User: A binder at this site on the nucleotide diphosphatase NUDT15 faces a pocket that mixes hydrophobic and polar groups, with both acids and bases around its rim. What chemistry suits it?

Target: MADAEHENGFDVELRPKVGVGVFIISPDHPNCVLIGLRNGSRTGKLYGLPGGHLEFGEEWNECAVREVQEETGLRLTRVDFATVVNVVWREHNLHYVDIMMLGVVNRGCEPQNLEPDKCEGWQWCDWDNFPAPGELFLPLKLVREQGFNPFRTKSTDEL

Starting antibody Fv: VH: QVQLQESGPGLVKPSETLSVTCTVSGGSSSVSDYIWGWIRQPPGKGLEWIGSIIGSKITTYNPSLKSRVTISVDTSKNQFSLKLSSVTAADTAVYYCARSSRPISDDDYYRRRDSFDHWGQGTLVTVSS VL: DIQMTQSPSTLSASVGDSVTITCRASQSIFRSLAWYQQKPGKAPKLLIYKAFFLQSGVPSRFSGSGSGTEFTLTISSLQPDDFATYYCQQYFQALRTFGQGTKLEIK

The predicted pose of the binder on its target:
Amino acid sequence: MADAEHENGFDVELRPKVGVGVFIISPDHPNCVLIGLRNGSRTGKLYGLPGGHLEFGEEWNECAVREVQEETGLRLTRVDFATVVNVVWREHNLHYVDIMMLGVVNRGCEPQNLEPDKCEGWQWCDWDNFPAPGELFLPLKLVREQGFNPFRTKSTDEL
Amino acid sequence: QVQLQESGPGLVKPSETLSVTCTVSGGSSSVSDYIWGWIRQPPGKGLEWIGSIIGSKITTYNPSLKSRVTISVDTSKNQFSLKLSSVTAADTAVYYCARSSRPISDDDYYRRRDSFDHWGQGTLVTVSS
Amino acid sequence: DIQMTQSPSTLSASVGDSVTITCRASQSIFRSLAWYQQKPGKAPKLLIYKAFFLQSGVPSRFSGSGSGTEFTLTISSLQPDDFATYYCQQYFQALRTFGQGTKLEIK
Repeated sequence: MADAEHENGFDVELRPKVGVGVFIISPDHPNCVLIGLRNGSRTGKLYGLPGGHLEFGEEWNECAVREVQEETGLRLTRVDFATVVNVVWREHNLHYVDIMMLGVVNRGCEPQNLEPDKCEGWQWCDWDNFPAPGELFLPLKLVREQGFNPFRTKSTDEL
Repeated sequence: QVQLQESGPGLVKPSETLSVTCTVSGGSSSVSDYIWGWIRQPPGKGLEWIGSIIGSKITTYNPSLKSRVTISVDTSKNQFSLKLSSVTAADTAVYYCARSSRPISDDDYYRRRDSFDHWGQGTLVTVSS
Repeated sequence: DIQMTQSPSTLSASVGDSVTITCRASQSIFRSLAWYQQKPGKAPKLLIYKAFFLQSGVPSRFSGSGSGTEFTLTISSLQPDDFATYYCQQYFQALRTFGQGTKLEIK
């Protein structure tokens, strides 16, 4: 709840926020994306992608590189657009437009957990053996429900 | 406007535990809603981040101090505290508490890291026999 | 650890001068950098966040720039009140680190 913008029980914040989530793929982990179990105080623990807020003046690929490095220490060698998800999360009074990017790492690169207060760690997860929808952070759940597959894009054909 | 005030014994003997409490008052700031930090400054020297507590639940500590430091919260008094064990003369410093610029309202979506925009006045703690 | 290195350690200048203080990070911190001003016996005061945004109430003669590993704080048209010690701080990671400080002295 934004302190100054919540009077008489009404949410006066009029604009959705913009975030960037990143599907990270690796030649060492075929068909896997990187996910982590988030420590959400109200939502409980849900699996999500690395990601964060788009900053003022920041390009989408710059945000992807920054958030991935901040959270995992991984350095992306290629970053391409993947999809966009409009996330209206009424239970928590949240609205985000999440821009999903696809990032590639070099062989031998593995994540660190550089924000242990945010998540319990990172794991490579097979897209075709994924956690149940109820275990997924809402943007990731929605992306899967839309039928998006990060391994069926032009950017991943050569991996 | 939020105000932060450090308090505690100004003199601590070597090998004992240093303890400082930050009382948060004014404004609408609850210790549960922000990231709160402890920073110290030895006399005539620079600033060193000791650790932070996020929403009264999650602590992060400077690795150089991790084995000796505990940060805790008392939500009923709107206070958070620092304890540093096994002190030596090198731990003599002004101890500051500080608040992050934004509340943790996005804890269930995207958490942001911010600078410290509100600081207490600091309290000198001297480690001496 | 991300190490922050400021230069110079001490800077002498006169009222009306323009000065630049530099901060270097040991790895990219993108724009997750703050500048603080500290006067003797006082707590640090936030001047600039995200490398170039002025905190509310800070005069426009202060400006910040940079991204990645190299950052600057520029103070144009120095006033008597500006002679103080300046610190940069990264908040890219949970482990926050400060530069060693730059003391700005009256010439």

Advisor: Every structure and outcome here comes from computational prediction, with nothing measured in a lab. Numbering is sequential along each chain, not by an antibody scheme. At the start, the heavy-chain loop CDR-H3 reaches into the pocket, while the light chain rests against a nearby helix and loop.

User: Does lysine in place of heavy-chain Arg102, with valine in place of light-chain Phe30, strengthen, weaken or preserve binding?

Advisor: It weakens it greatly, by this estimate. Phe30 in CDR-L1 lies against target Val65, Arg66 and Gln69, while Arg102 has no stable partner. Valine may be too small to cover that helix, but the variant cannot be placed reliably and the substitutions are not separated.

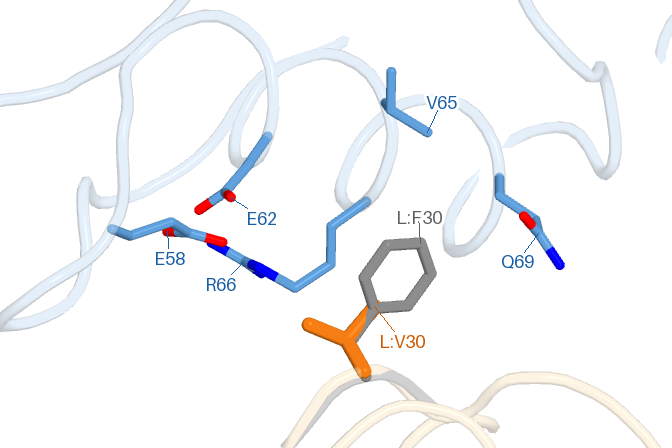
Valine in place of light-chain Phe30, overlaid on the parent pose near target Val65, Arg66 and Gln69, with the old side chain gray, the new orange and target residues blue. Dashes in these pictures mark polar contacts in a single prediction; the description keeps to bonds found in a majority of the models.

User: Is binding diminished with aspartate in place of heavy-chain Tyr109 and alanine in place of heavy-chain Arg111?

Advisor: Yes, predicted binding falls sharply. Tyr109 sits among target Trp89, Leu94, Tyr96 and Phe137 and hydrogen-bonds to Asp98; Arg111 pairs with target Asp117. No dependable pose emerges, but a carboxylate probably suits neither those hydrophobic walls nor the neighboring acid.

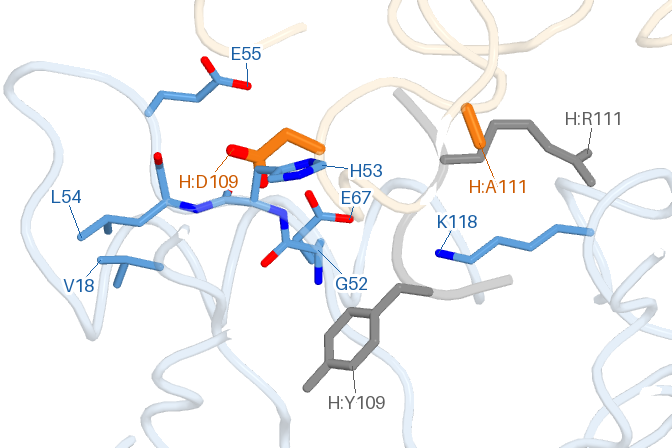
Aspartate and alanine in place of heavy-chain Tyr109 and Arg111, overlaid on the parent pose near target His53, Glu55 and Lys118.

User: Is affinity lost or gained with phenylalanine in place of heavy-chain Tyr110 and leucine in place of heavy-chain Arg112?

Advisor: The variant loses predicted affinity. Tyr110 lies against target Gly51, Gly52 and His53 and hydrogen-bonds to Asp98, while Arg112 forms a salt bridge with target Glu55. Neither replacement can make those polar links, and both end up by target Lys118 in a shifted pose.

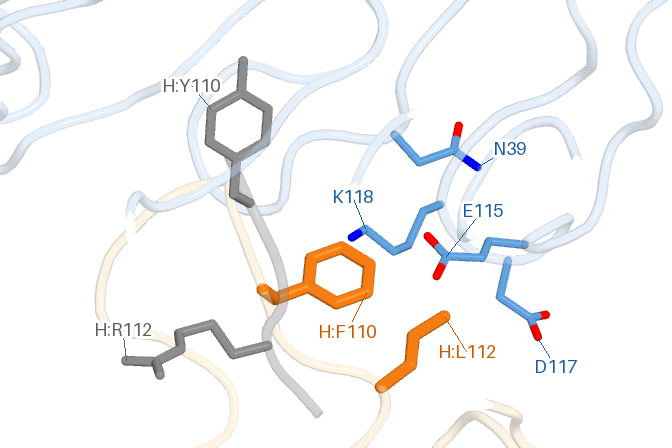
Phenylalanine and leucine in place of heavy-chain Tyr110 and Arg112 near target Glu115 and Lys118, with the parent overlaid on the new pose.

User: What would you expect from proline and phenylalanine in place of heavy-chain Asp106 and Tyr109, plus tyrosines in place of light-chain Gln27 and Phe92?

Advisor: Expect much weaker binding. The substitutions remove Asp106's charge, which pairs with target Lys17, and Tyr109's hydroxyl, which reaches target Asp98. Proline may also distort the loop. With four changes and no trustworthy pose, the cause stays open.

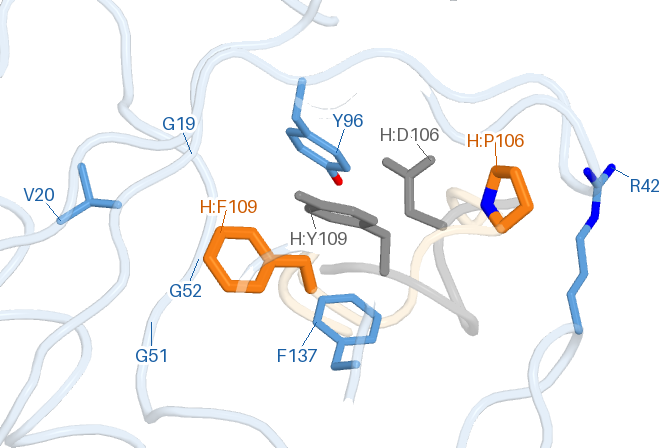
Phenylalanine and proline in place of heavy-chain Tyr109 and Asp106, with target Arg42, Tyr96 and Phe137.

User: Weaker or stronger: valine and glutamate in place of heavy-chain Asp106 and Asp107, with aspartate and valine in place of light-chain Arg31 and Phe92?

Advisor: Weaker, as modelled. Glu107 takes over the bridge to target Lys17, and Val106 meets target Trp89 and Leu94. However, the pose moves, heavy-chain Tyr109 loses its bond to target Asp98, and Val92 lacks phenylalanine's contact with target Gln69. Those losses may outweigh the gains.

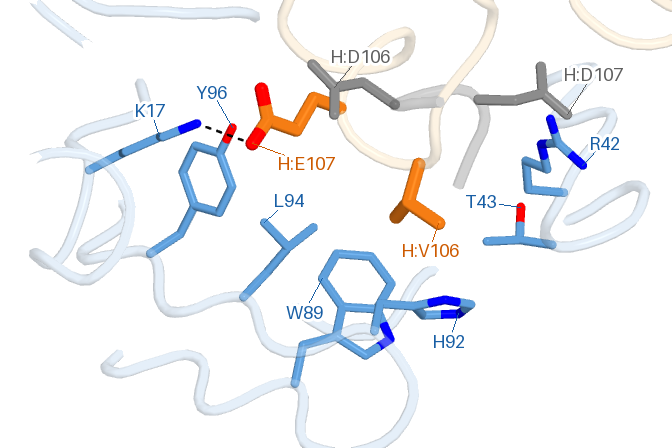
Valine and glutamate in place of heavy-chain Asp106 and Asp107 near target Lys17, Trp89 and Leu94, with the parent overlaid on the new pose.

User: Would valine, serine and alanine in place of heavy-chain Ser28, Asp107 and Tyr110, plus tryptophan in place of light-chain Phe30, help or hurt?

Advisor: Neither, really, in the prediction, so the parent sequence is still the starting one. Ala110 gives up the ring's pocket contacts, but the pose shifts and heavy-chain Tyr109 picks up target Gly19 and Gly52. Ser107 hydrogen-bonds to target Tyr96, and Trp30 to target Gln69, which may compensate.

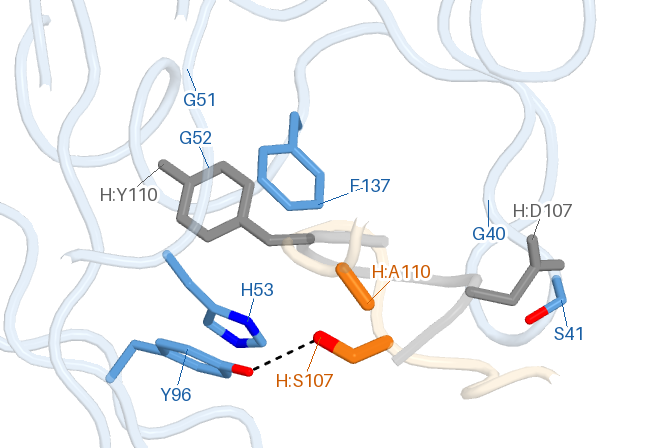
Alanine and serine in place of heavy-chain Tyr110 and Asp107, with target Gly52, His53 and Tyr96.

User: What is your estimate for tyrosine in place of heavy-chain Asp106 and asparagine in place of heavy-chain Arg113?

Advisor: Binding weakens severely, by this estimate. Neutral side chains cannot keep the salt bridges to target Lys17 and Glu115, respectively. That is a plausible cause, though the variant has no settled pose to confirm it.

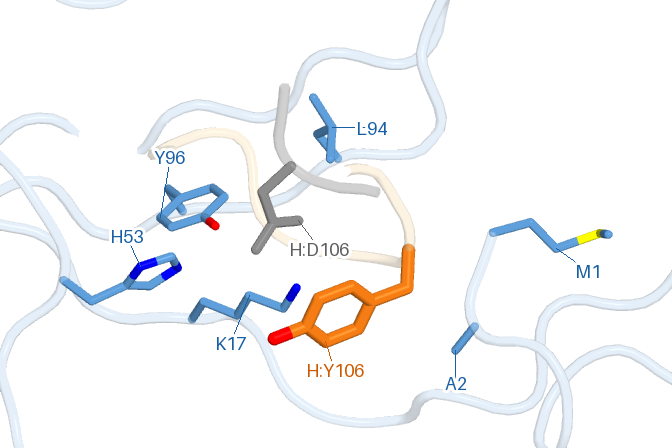
Tyrosine in place of heavy-chain Asp106, overlaid on the parent pose near target Lys17, His53 and Tyr96.

User: Is binding diminished with isoleucines in place of heavy-chain Asp106 and Tyr109?

Advisor: Yes, computed binding is greatly diminished. The placement is uncertain, but isoleucine offers no charge for target Lys17 and, in the pocket, neither a flat ring nor a hydroxyl for target Asp98.

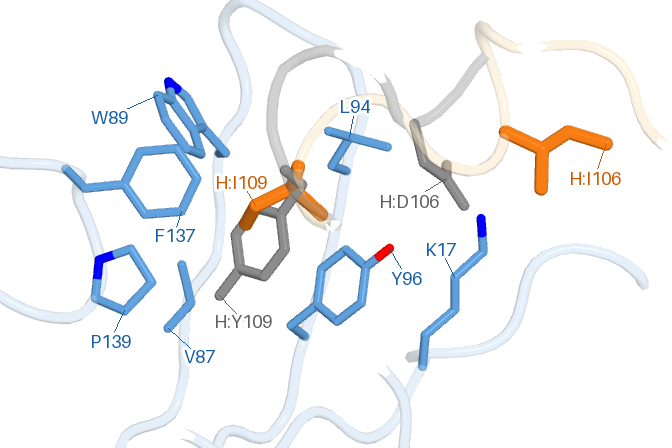
Isoleucines in place of heavy-chain Tyr109 and Asp106, with target Lys17, Trp89 and Phe137.

User: Does lysine in place of heavy-chain Arg113, with threonine in place of light-chain Tyr49, lose or gain affinity?

Advisor: It gains predicted affinity, and both substitutions enter the parent sequence. Lys113 keeps the salt bridge to target Glu115 and adds one to Glu70, so its amine may fit well between the acids. Framework position 49 makes no lasting contact either way, though an indirect contribution is possible.

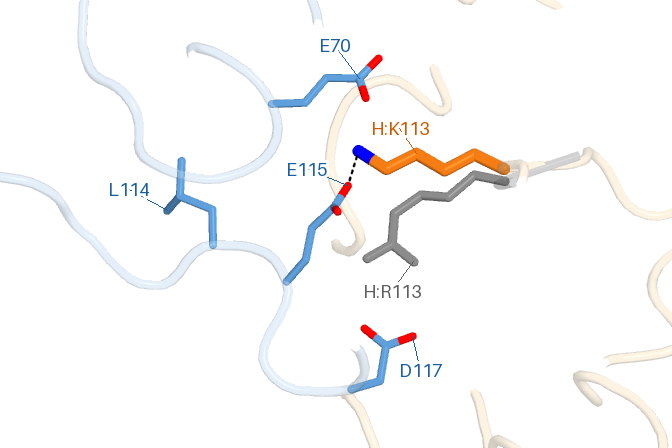
Lysine in place of heavy-chain Arg113, with target Glu70 and Glu115.

User: What would you expect from aspartate in place of heavy-chain Arg112 and tyrosine in place of light-chain Ala94?

Advisor: Expect stronger binding, probably; both are carried forward. In this parent, Arg112 simply rests on target His53, whereas Asp112 also hydrogen-bonds to it, despite the like charge of target Glu55 nearby. In CDR-L3, Ala94 only grazes target Leu114, while the larger Tyr94 covers target Glu115 and Asp117 and hydrogen-bonds to the latter. Either could supply the gain.

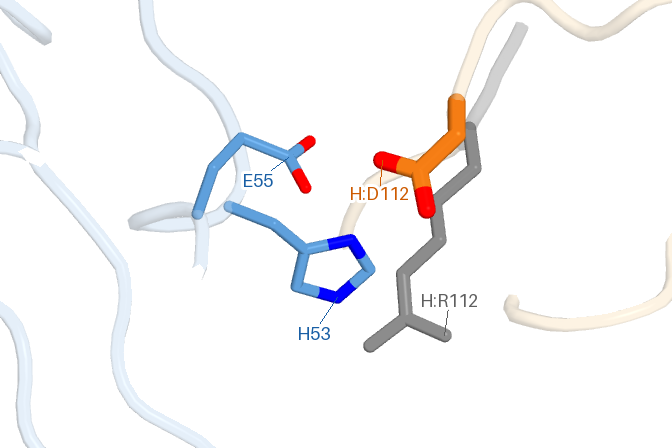
Aspartate in place of heavy-chain Arg112, with target His53 and Glu55.

User: Weaker or stronger: arginine in place of heavy-chain Asp106 and proline in place of light-chain Leu95?

Advisor: Much weaker, as predicted. Neither original residue holds the target in this parent, and Arg106 merely brushes it. However, light-chain Tyr94 loses its packing against target Glu115 and its bond to Asp117, perhaps because the adjacent proline reshapes CDR-L3.

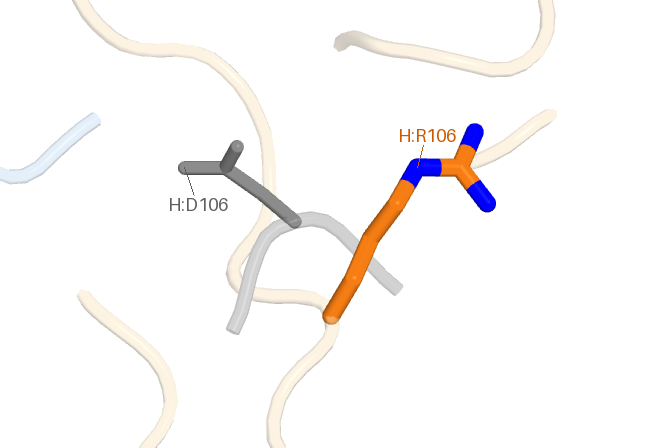
Arginine in place of heavy-chain Asp106, with no target residue near enough to draw.

User: Would isoleucine, aspartate, proline and arginine in place of heavy-chain Val31, Ile104, Ser105 and Asp106 help or hurt?

Advisor: They help, by prediction, and all four join the parent sequence. Asp104 forms a salt bridge with target Lys17, where isoleucine had no regular partner. Arg106 makes a backbone hydrogen bond to target Arg42, while Ile31 and Pro105 make no persistent contact. Heavy-chain Arg111 trades its bridge to target Asp117 for hydrogen bonds to Asn39 and Lys118. No single substitution earns the credit, but Arg106 is evidently tolerable here, which points suspicion at the previous round's light-chain proline.

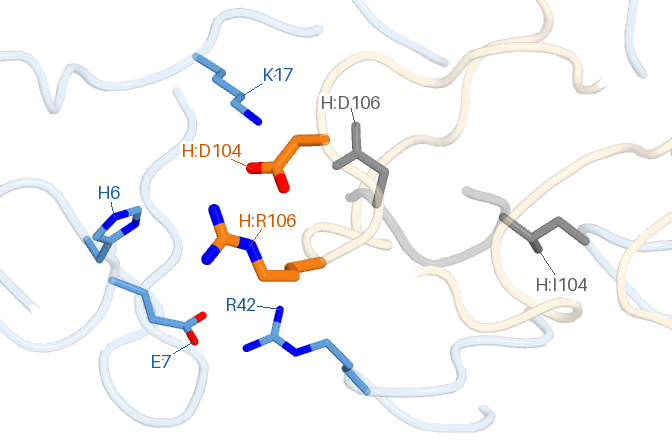
Arginine and aspartate in place of heavy-chain Asp106 and Ile104, with target Lys17 and Arg42.

User: Does isoleucine in place of heavy-chain Tyr109, with arginine in place of light-chain Tyr94, strengthen, weaken or preserve binding?

Advisor: It weakens it greatly, by this estimate. Ile109 still touches target Trp89, Leu94, Tyr96 and Phe137 but loses Val87, Pro139 and the hydrogen bonds to Arg38 and Asp98. Arg94 stays on target Glu115 and forms a salt bridge with Asp117, so the pocket seems the likelier cause.

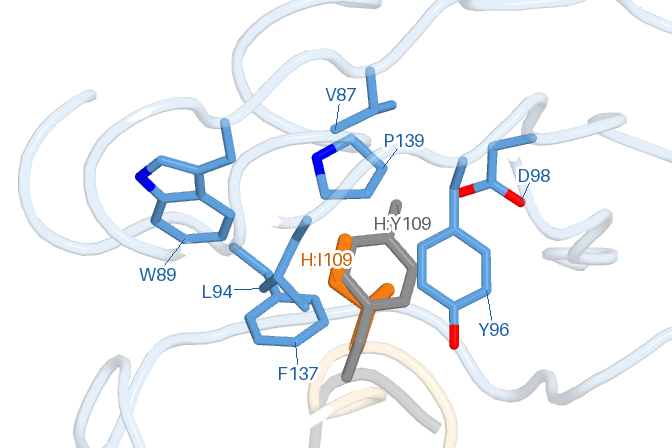
Isoleucine in place of heavy-chain Tyr109, with target Trp89, Asp98 and Phe137.

User: Is binding diminished with threonine, proline and lysine in place of heavy-chain Arg106, Asp108 and Arg111, plus isoleucine in place of light-chain Phe92?

Advisor: Yes, modelled binding drops steeply. Asp108 hydrogen-bonds to the backbone of target Ser41, Arg42 and Thr43, a natural cradle for a carboxylate. Proline cannot reproduce this and meets target Phe137 in an altered pose. Ile92 loses target Gln69, and Lys111's new bridges to target Glu67, Glu71 and Glu115 apparently fail to compensate.

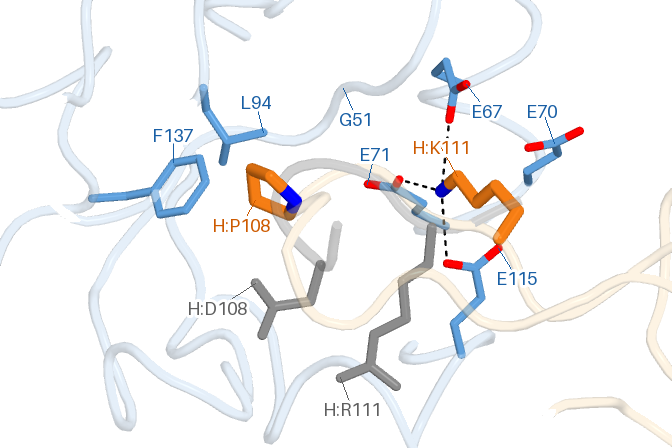
Proline and lysine in place of heavy-chain Asp108 and Arg111, with target Glu67, Glu71, Glu115 and Phe137.

User: Which design is best overall, and what does this target want?

Advisor: The design from round twelve, predicted to bind far better than the start: VH: QVQLQESGPGLVKPSETLSVTCTVSGGSSSISDYIWGWIRQPPGKGLEWIGSIIGSKITTYNPSLKSRVTISVDTSKNQFSLKLSSVTAADTAVYYCARSSRPDPRDDYYRDKDSFDHWGQGTLVTVSS VL: DIQMTQSPSTLSASVGDSVTITCRASQSIFRSLAWYQQKPGKAPKLLITKAFFLQSGVPSRFSGSGSGTEFTLTISSLQPDDFATYYCQQYFQYLRTFGQGTKLEIK

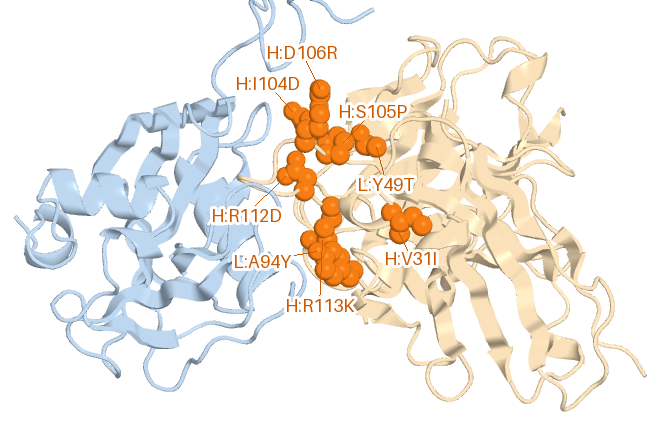
The whole final complex, with the target pale blue, the binder pale orange and side chains that differ from the start as orange spheres.

The predictions favor a CDR-H3 with tyrosine at heavy-chain 109, filling the hydrophobic pocket and reaching target Asp98, and aspartate at heavy-chain 108 for the target's Ser41–Thr43 loop. Heavy-chain Tyr110 also occupies the pocket, though alanine is tolerated there alongside other substitutions.

Around the rim, they favor heavy-chain Asp104 facing target Lys17, heavy-chain Asp112 bonding to target His53, and heavy-chain Lys113 facing target Glu115. Light-chain aromatics complete the interface: Phe30 and Phe92 on the target helix, and Tyr94 on target Asp117.

They disfavor variants that replace heavy-chain Tyr109 or put proline at heavy-chain 108 or light-chain 95, and extra salt bridges do not appear to rescue a displaced loop. Since every round combines substitutions, each of these preferences remains an inference.